# Interface edits in a minibinder against thioredoxin-dependent peroxiredoxin

Target sequence: MDLEFDVVELEAADHVEEGEQAPDFTRPLVNDEYWEDVALSELTEEGPVVLVFYPMDGAFPATYIWNELRDRDFADYDGTVVGLSISSPYEHKTFIEERDVSFRFFSDPANGVAEAYGIVNDLDGMTGVREPRPATFVLDEDRTVRYAWVAGEWPDFPEYDELEAAVERVV

Starting binder sequence: GVYELIDELEEEEDEEEREEILYEIFEELEKKVEEKGDNKVAKRQFEKFALFFLIVFGKESHEDFIEDLRWSVDNFMRDFGLQ

The target, a thioredoxin-dependent peroxiredoxin, presents a site built from loops and helices. Its F60, P61, Y64, W154, P155 and F157 form a largely aromatic patch that meets helix 3 of the 83-residue binder, beside a target loop spanning L123 to M126. The target's N-terminal M1, L3 and F5 lie against binder helices 2 and 3, while its more polar T63, N67, R70 and R99 face helix 4.

All structures and binding outcomes here are predictions from a modeled interface, not measurements.

## Candidate 1: R44N and S72H

The R44N/S72H variant of the binder gains predicted affinity over the start. In helix 4, S72 rests against target F60. The larger histidine keeps that contact, reaches target T63, and hydrogen bonds to both T63 and the F60 backbone. In helix 3, R44 only grazes target D124 and G125, whereas N44 bonds to the D124 backbone. Either set of new bonds could account for the gain, and both edits enter the running best.

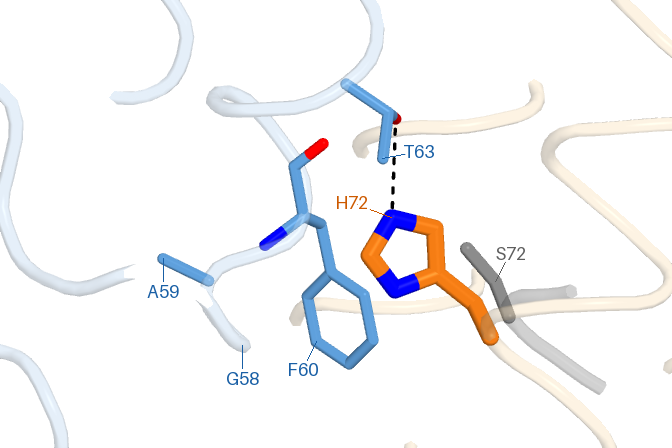
S72H beside target G58, A59, F60 and T63, with the old side chain gray, the new one orange and target residues blue. In every panel, a dashed line is a polar contact in that particular model; the text follows the consensus of the predictions, so the two can differ.

## Candidate 2: E27L and Q45E

With E27L and Q45E, predicted binding holds. Leucine preserves the contact that E27, in helix 2, makes with target M1. In helix 3, Q45 lies against target M126, while E45 only brushes target F60. The M126 contact therefore appears dispensable. Neither edit is kept.

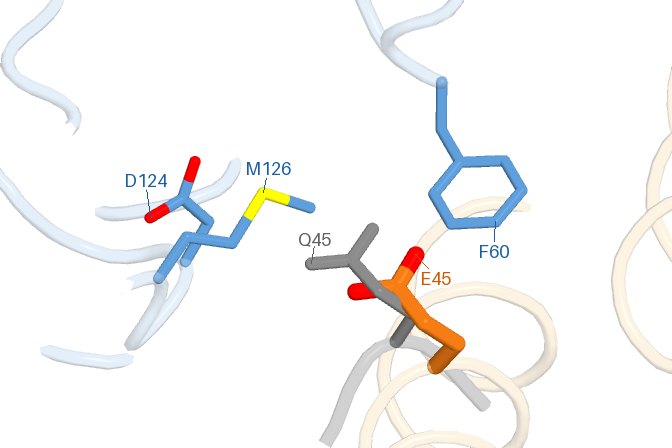
Q45E near target F60, D124 and M126.

## Candidate 3: L51F and E67Y

L51F with E67Y yields a binder predicted to grip the target less firmly than the running best. In helix 3, F51 retains leucine's contacts with target F5, D6, W154 and P155 and adds V7. In helix 4, Y67 turns a marginal contact with target R99 into a closer one and bonds to the target E98 backbone.

However, binder A50 and L54 lose target F5, and binder V56 loses target F157. The bulkier ring at 51 may displace its neighbors, although the tyrosine could also contribute. Both edits are dropped.

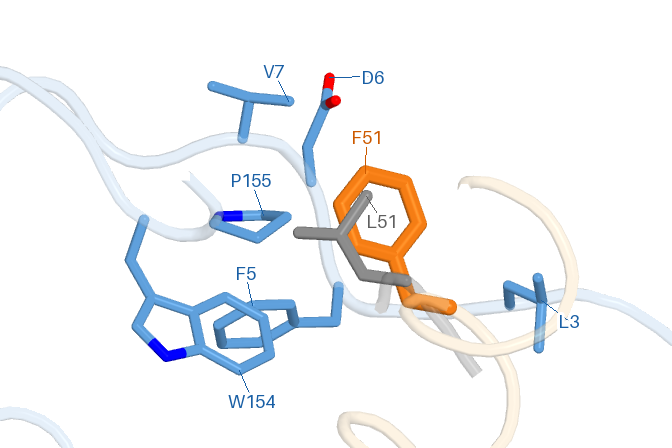
L51F among target L3, F5, D6, V7, W154 and P155.

## Candidate 4: N44R and E60Q

The N44R/E60Q variant gains computed affinity. Binder E60, in the loop between helices 3 and 4, touches target Y64 and hydrogen bonds to target N67. Q60 keeps both and adds bonds to target E68 and the Y64 backbone, plausibly because an amide can donate hydrogen bonds where a carboxylate cannot. Restoring R44 gives up the bond to the target D124 backbone with no stable replacement, while binder K48 gains a salt bridge to D124. Both edits are carried forward.

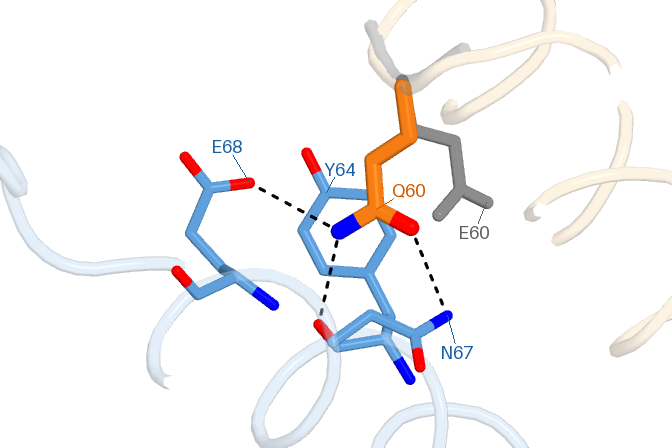
E60Q beside target Y64, N67 and E68.

## Candidate 5: L51A and H72M

With L51A and H72M, predicted binding worsens sharply. L51 spans target F5, W154 and P155, but alanine reaches only F5. M72 still lies against target F60 and T63 but lacks histidine's hydrogen bond to T63. Binder F52 also loses target P155, and the binder loop loosens around target Y64. Lost nonpolar burial and lost hydrogen bonding may both matter. The running best stands.

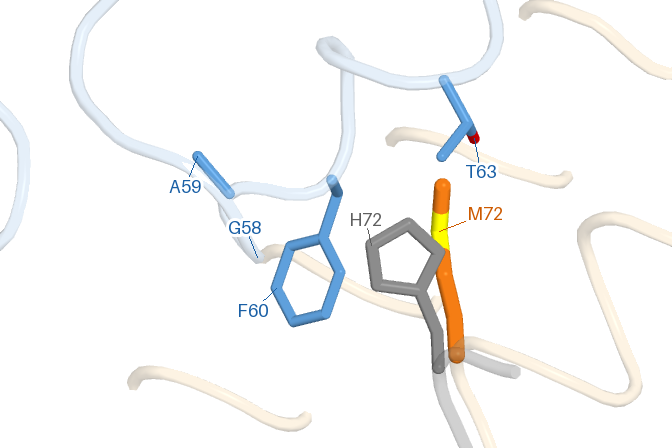
H72M beside target G58, A59, F60 and T63.

## Candidate 6: L54A and E67D

L54A with E67D yields a binder expected to grip more firmly than the running best. In helix 3, L54 only skims target L3, whereas A54 sits against target F5. The shorter D67 exchanges glutamate's packing and backbone hydrogen bond with target R99 for a salt bridge. Binder F26 gains target F5 and binder F52 gains target W154, suggesting a closer overall fit. Both edits are kept, their separate contributions unresolved.

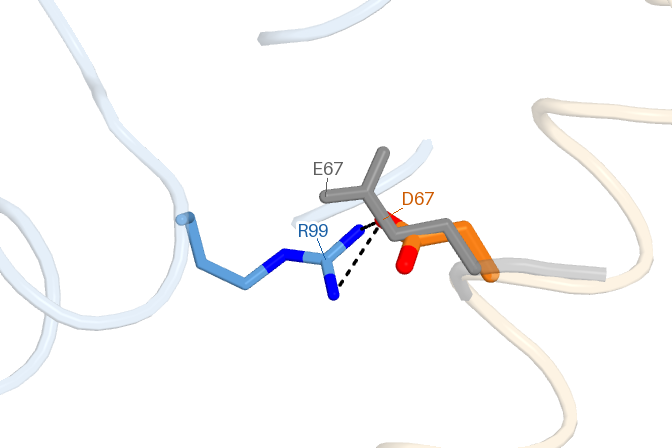
E67D facing target R99.

## Candidate 7: E27D and F52R

The E27D/F52R variant loses a great deal of predicted affinity. F52, in helix 3, contacts target F60, P61, Y64, W154, P155 and F157. Arginine retains only F60 and W154, and forms a salt bridge with target D124. Binder K48 and F49 lose target F60, and D27 no longer holds target M1. The ion pair is probably poor compensation for removing a ring from the aromatic patch. Neither edit is kept.

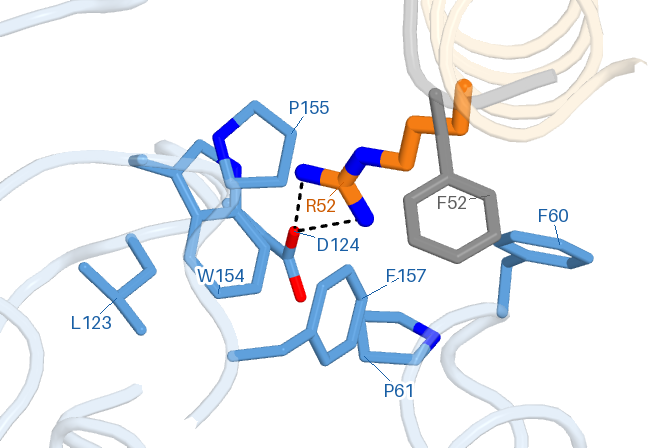
F52R among target F60, P61, L123, D124, W154, P155 and F157.

## Candidate 8: R44L and K48M

With R44L and K48M, both in helix 3, modeled binding holds. R44, which bonds to the target G125 backbone in the running best, gives way to a leucine resting on target D124. M48 keeps lysine's contacts with target F60 and W154 and touches D124 without a salt bridge. Lysine's nonpolar stem may thus matter more than its charge. The running best is unchanged.

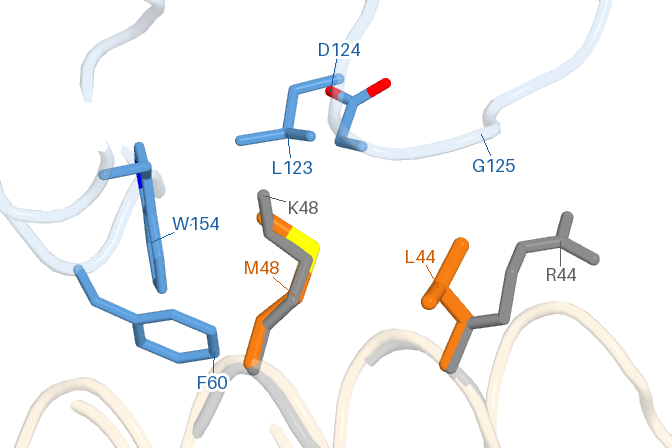
K48M and R44L near target F60, L123, D124, G125 and W154.

## Candidate 9: R44S and F49I

R44S with F49I yields a binder predicted to grip less firmly than the running best. S44 loses the bond to the target G125 backbone and scarcely reaches that loop. In helix 3, I49 touches target F60 as phenylalanine does, while binder F26 loses target M1. A β-branched side chain may cover F60 less well than a ring, but the contacts do not settle the cause. Both edits are dropped.

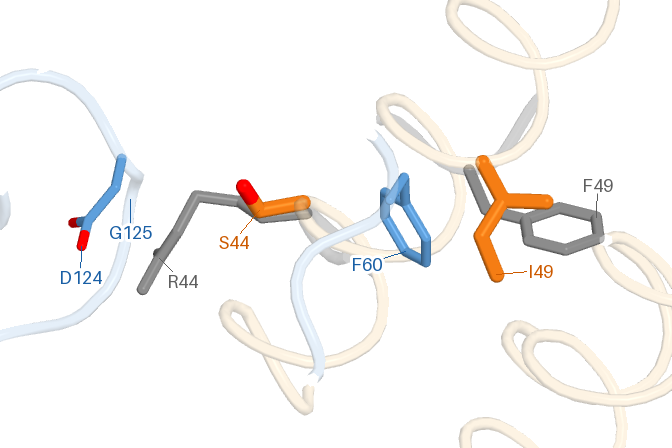
R44S and F49I near target F60, D124 and G125.

## Candidate 10: K48Q and F49M

The K48Q/F49M variant keeps its predicted affinity. Q48 stays on target F60 and gives up target W154 and the D124 salt bridge, but a new hydrogen bond to the target L123 backbone may compensate. Flexible, nonpolar M49 preserves its own contact with target F60. Neither edit is adopted.

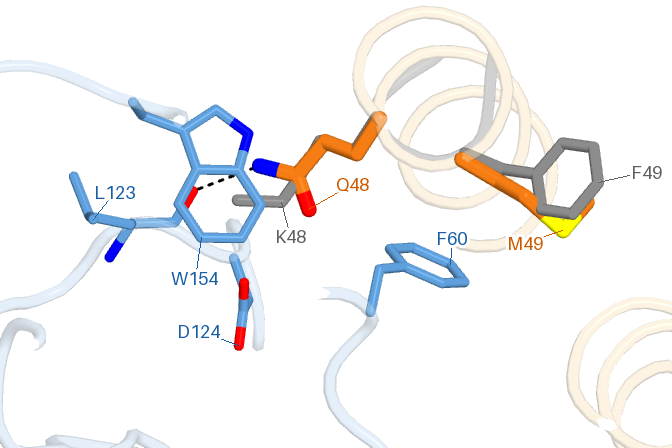
K48Q and F49M near target F60, L123, D124 and W154.

## Candidate 11: Q45L and F52I

With Q45L and F52I, computed binding worsens. L45 settles against target F60, which glutamine only grazes. I52 keeps target F60, P61 and P155 but loses Y64, W154 and F157, and binder Q60 loses its bonds to target E68 and the Y64 backbone. Together with F52R, this suggests that position 52 needs the breadth of a ring as well as hydrophobicity. The running best stands.

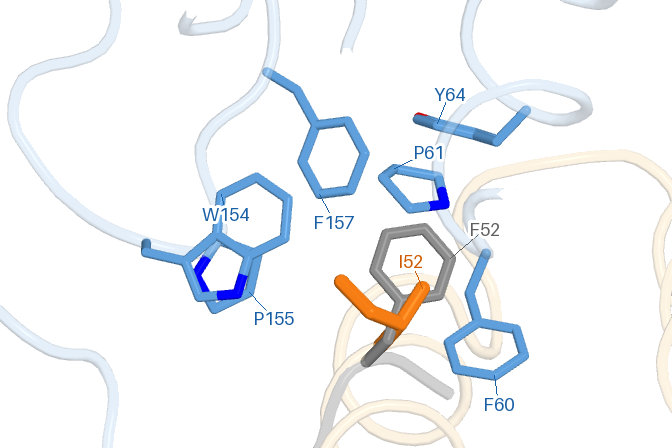
F52I among target F60, P61, Y64, W154, P155 and F157.

## Candidate 12: A50L and K59R

A50L with K59R yields a binder expected to grip about as firmly as the running best. In helix 3, A50 lightly touches target L3 and F5, and leucine makes fuller contact with L3. In the binder loop, R59 rests on target Y64 as lysine does. The extra bulk appears tolerated without benefit, and neither edit is kept.

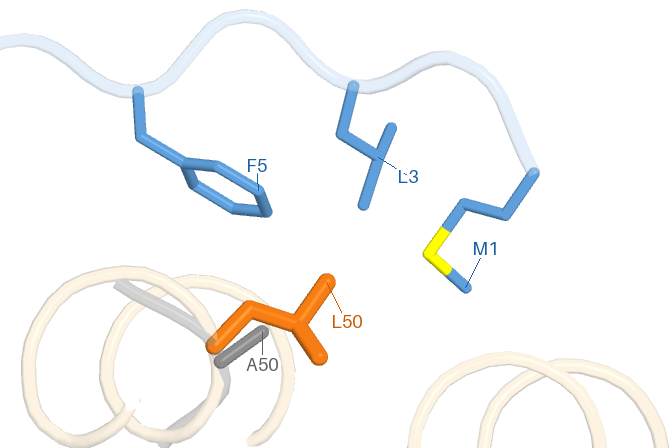
A50L near target M1, L3 and F5.

## Candidate 13: A54V and D64N

The A54V/D64N variant keeps its modeled affinity. In helix 4, D64 forms a salt bridge with target R70 but lies near the like charge of target D71. Neutral N64 hydrogen bonds to both and touches target N67. V54 loses target F5 and only skims M1, and binder F26 also leaves F5. Relief of repulsion may offset these losses, or each edit may matter little. Neither is carried forward.

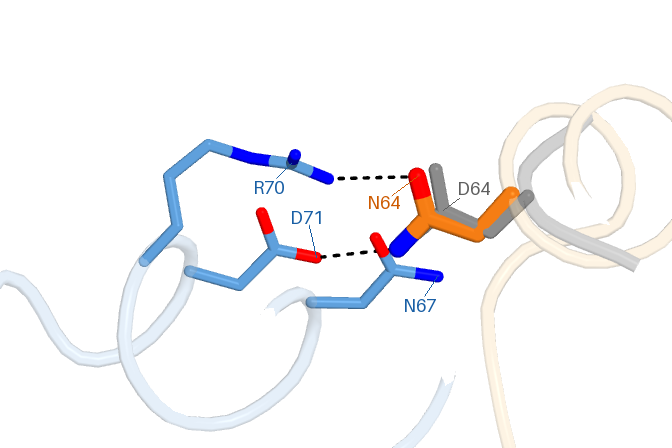
D64N facing target N67, R70 and D71.

## Candidate 14: E27Q and K48Q

With E27Q and K48Q, predicted binding worsens. Q27 loses target M1. Q48 retains target F60 but not W154 or the D124 salt bridge, and binder L51 also loses W154. Because K48Q is tolerated alongside F49M, E27Q may be responsible, although Q48 here also lacks the bond to target L123 seen in that candidate. Both edits are dropped.

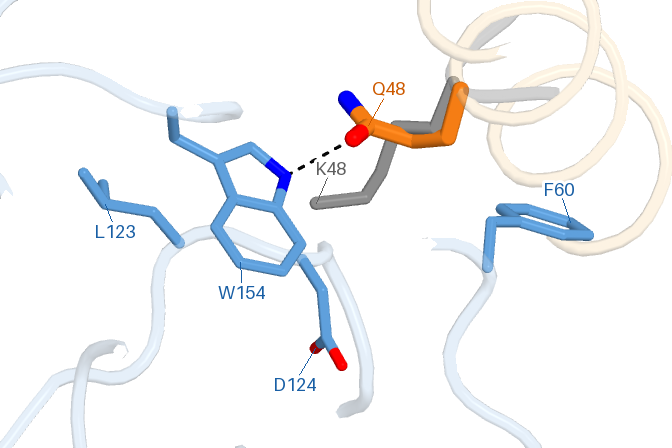
K48Q near target F60, L123, D124 and W154.

## Candidate 15: F49T and Q60F

F49T with Q60F yields a binder predicted to grip far less firmly than the running best. Phenylalanine at binder position 60 touches target Y64 and F157 but cannot make glutamine's hydrogen bonds to target N67, E68 and the Y64 backbone. T49 still meets target F60 but is smaller, polar and β-branched. Binder L51 also loses target P155. The missing hydrogen bonds are a likely cause, perhaps compounded by the threonine. Neither edit is kept.

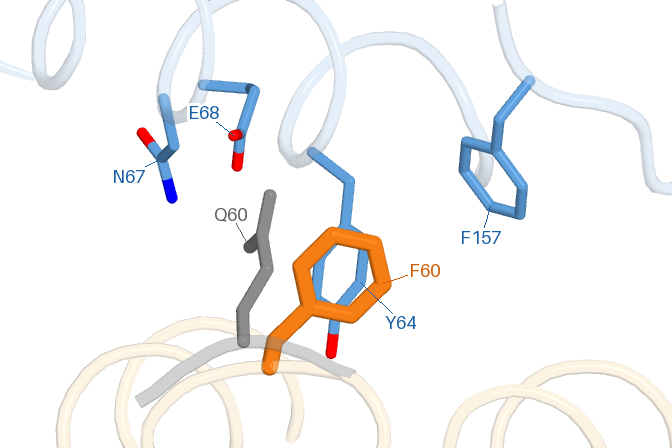
Q60F beside target Y64, N67, E68 and F157.

## The design with L54A, E60Q, E67D and S72H

Candidate 6 is the overall best, with far better predicted binding than the start. It carries L54A, E60Q, E67D and S72H, with position 44 back at arginine.

Final binder sequence: GVYELIDELEEEEDEEEREEILYEIFEELEKKVEEKGDNKVAKRQFEKFALFFAIVFGKQSHEDFIDDLRWHVDNFMRDFGLQ

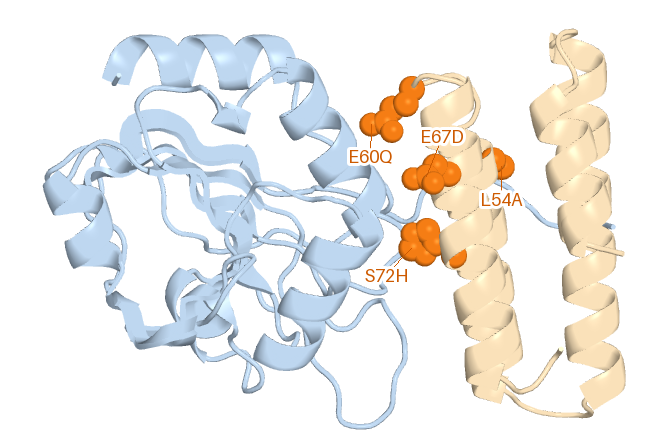
The final complex, with the target pale blue, the binder pale orange and side chains that differ from the start as orange spheres.

## What the predictions favor

Because the edits come in pairs, preferences at single positions are inferences. The predictions favor a nonpolar center on the binder, with an aromatic ring at 52 in the target's aromatic patch and leucine at 51 bridging target F5, W154 and P155. Phenylalanine or methionine suits 49, against target F60, and a small residue suffices at 54.

Around this center they favor matched polar groups: glutamine at 60 for target Y64, N67 and E68, histidine at 72 for target T63, and aspartate at 67 for target R99. Position 27 fares best with a side chain that keeps contact with target M1. Binder D68 and W71 also engage target T63 and R99, but are untested.

Binder positions 44, 45, 48, 50, 59 and 64 tolerate at least some change, including loss of the salt bridges at 48 and 64. The predictions disfavor arginine or isoleucine at 52, a much smaller or bulkier residue at 51, β-branching at 49, and nonpolar replacements for the hydrogen-bonding side chains at 60 and 72.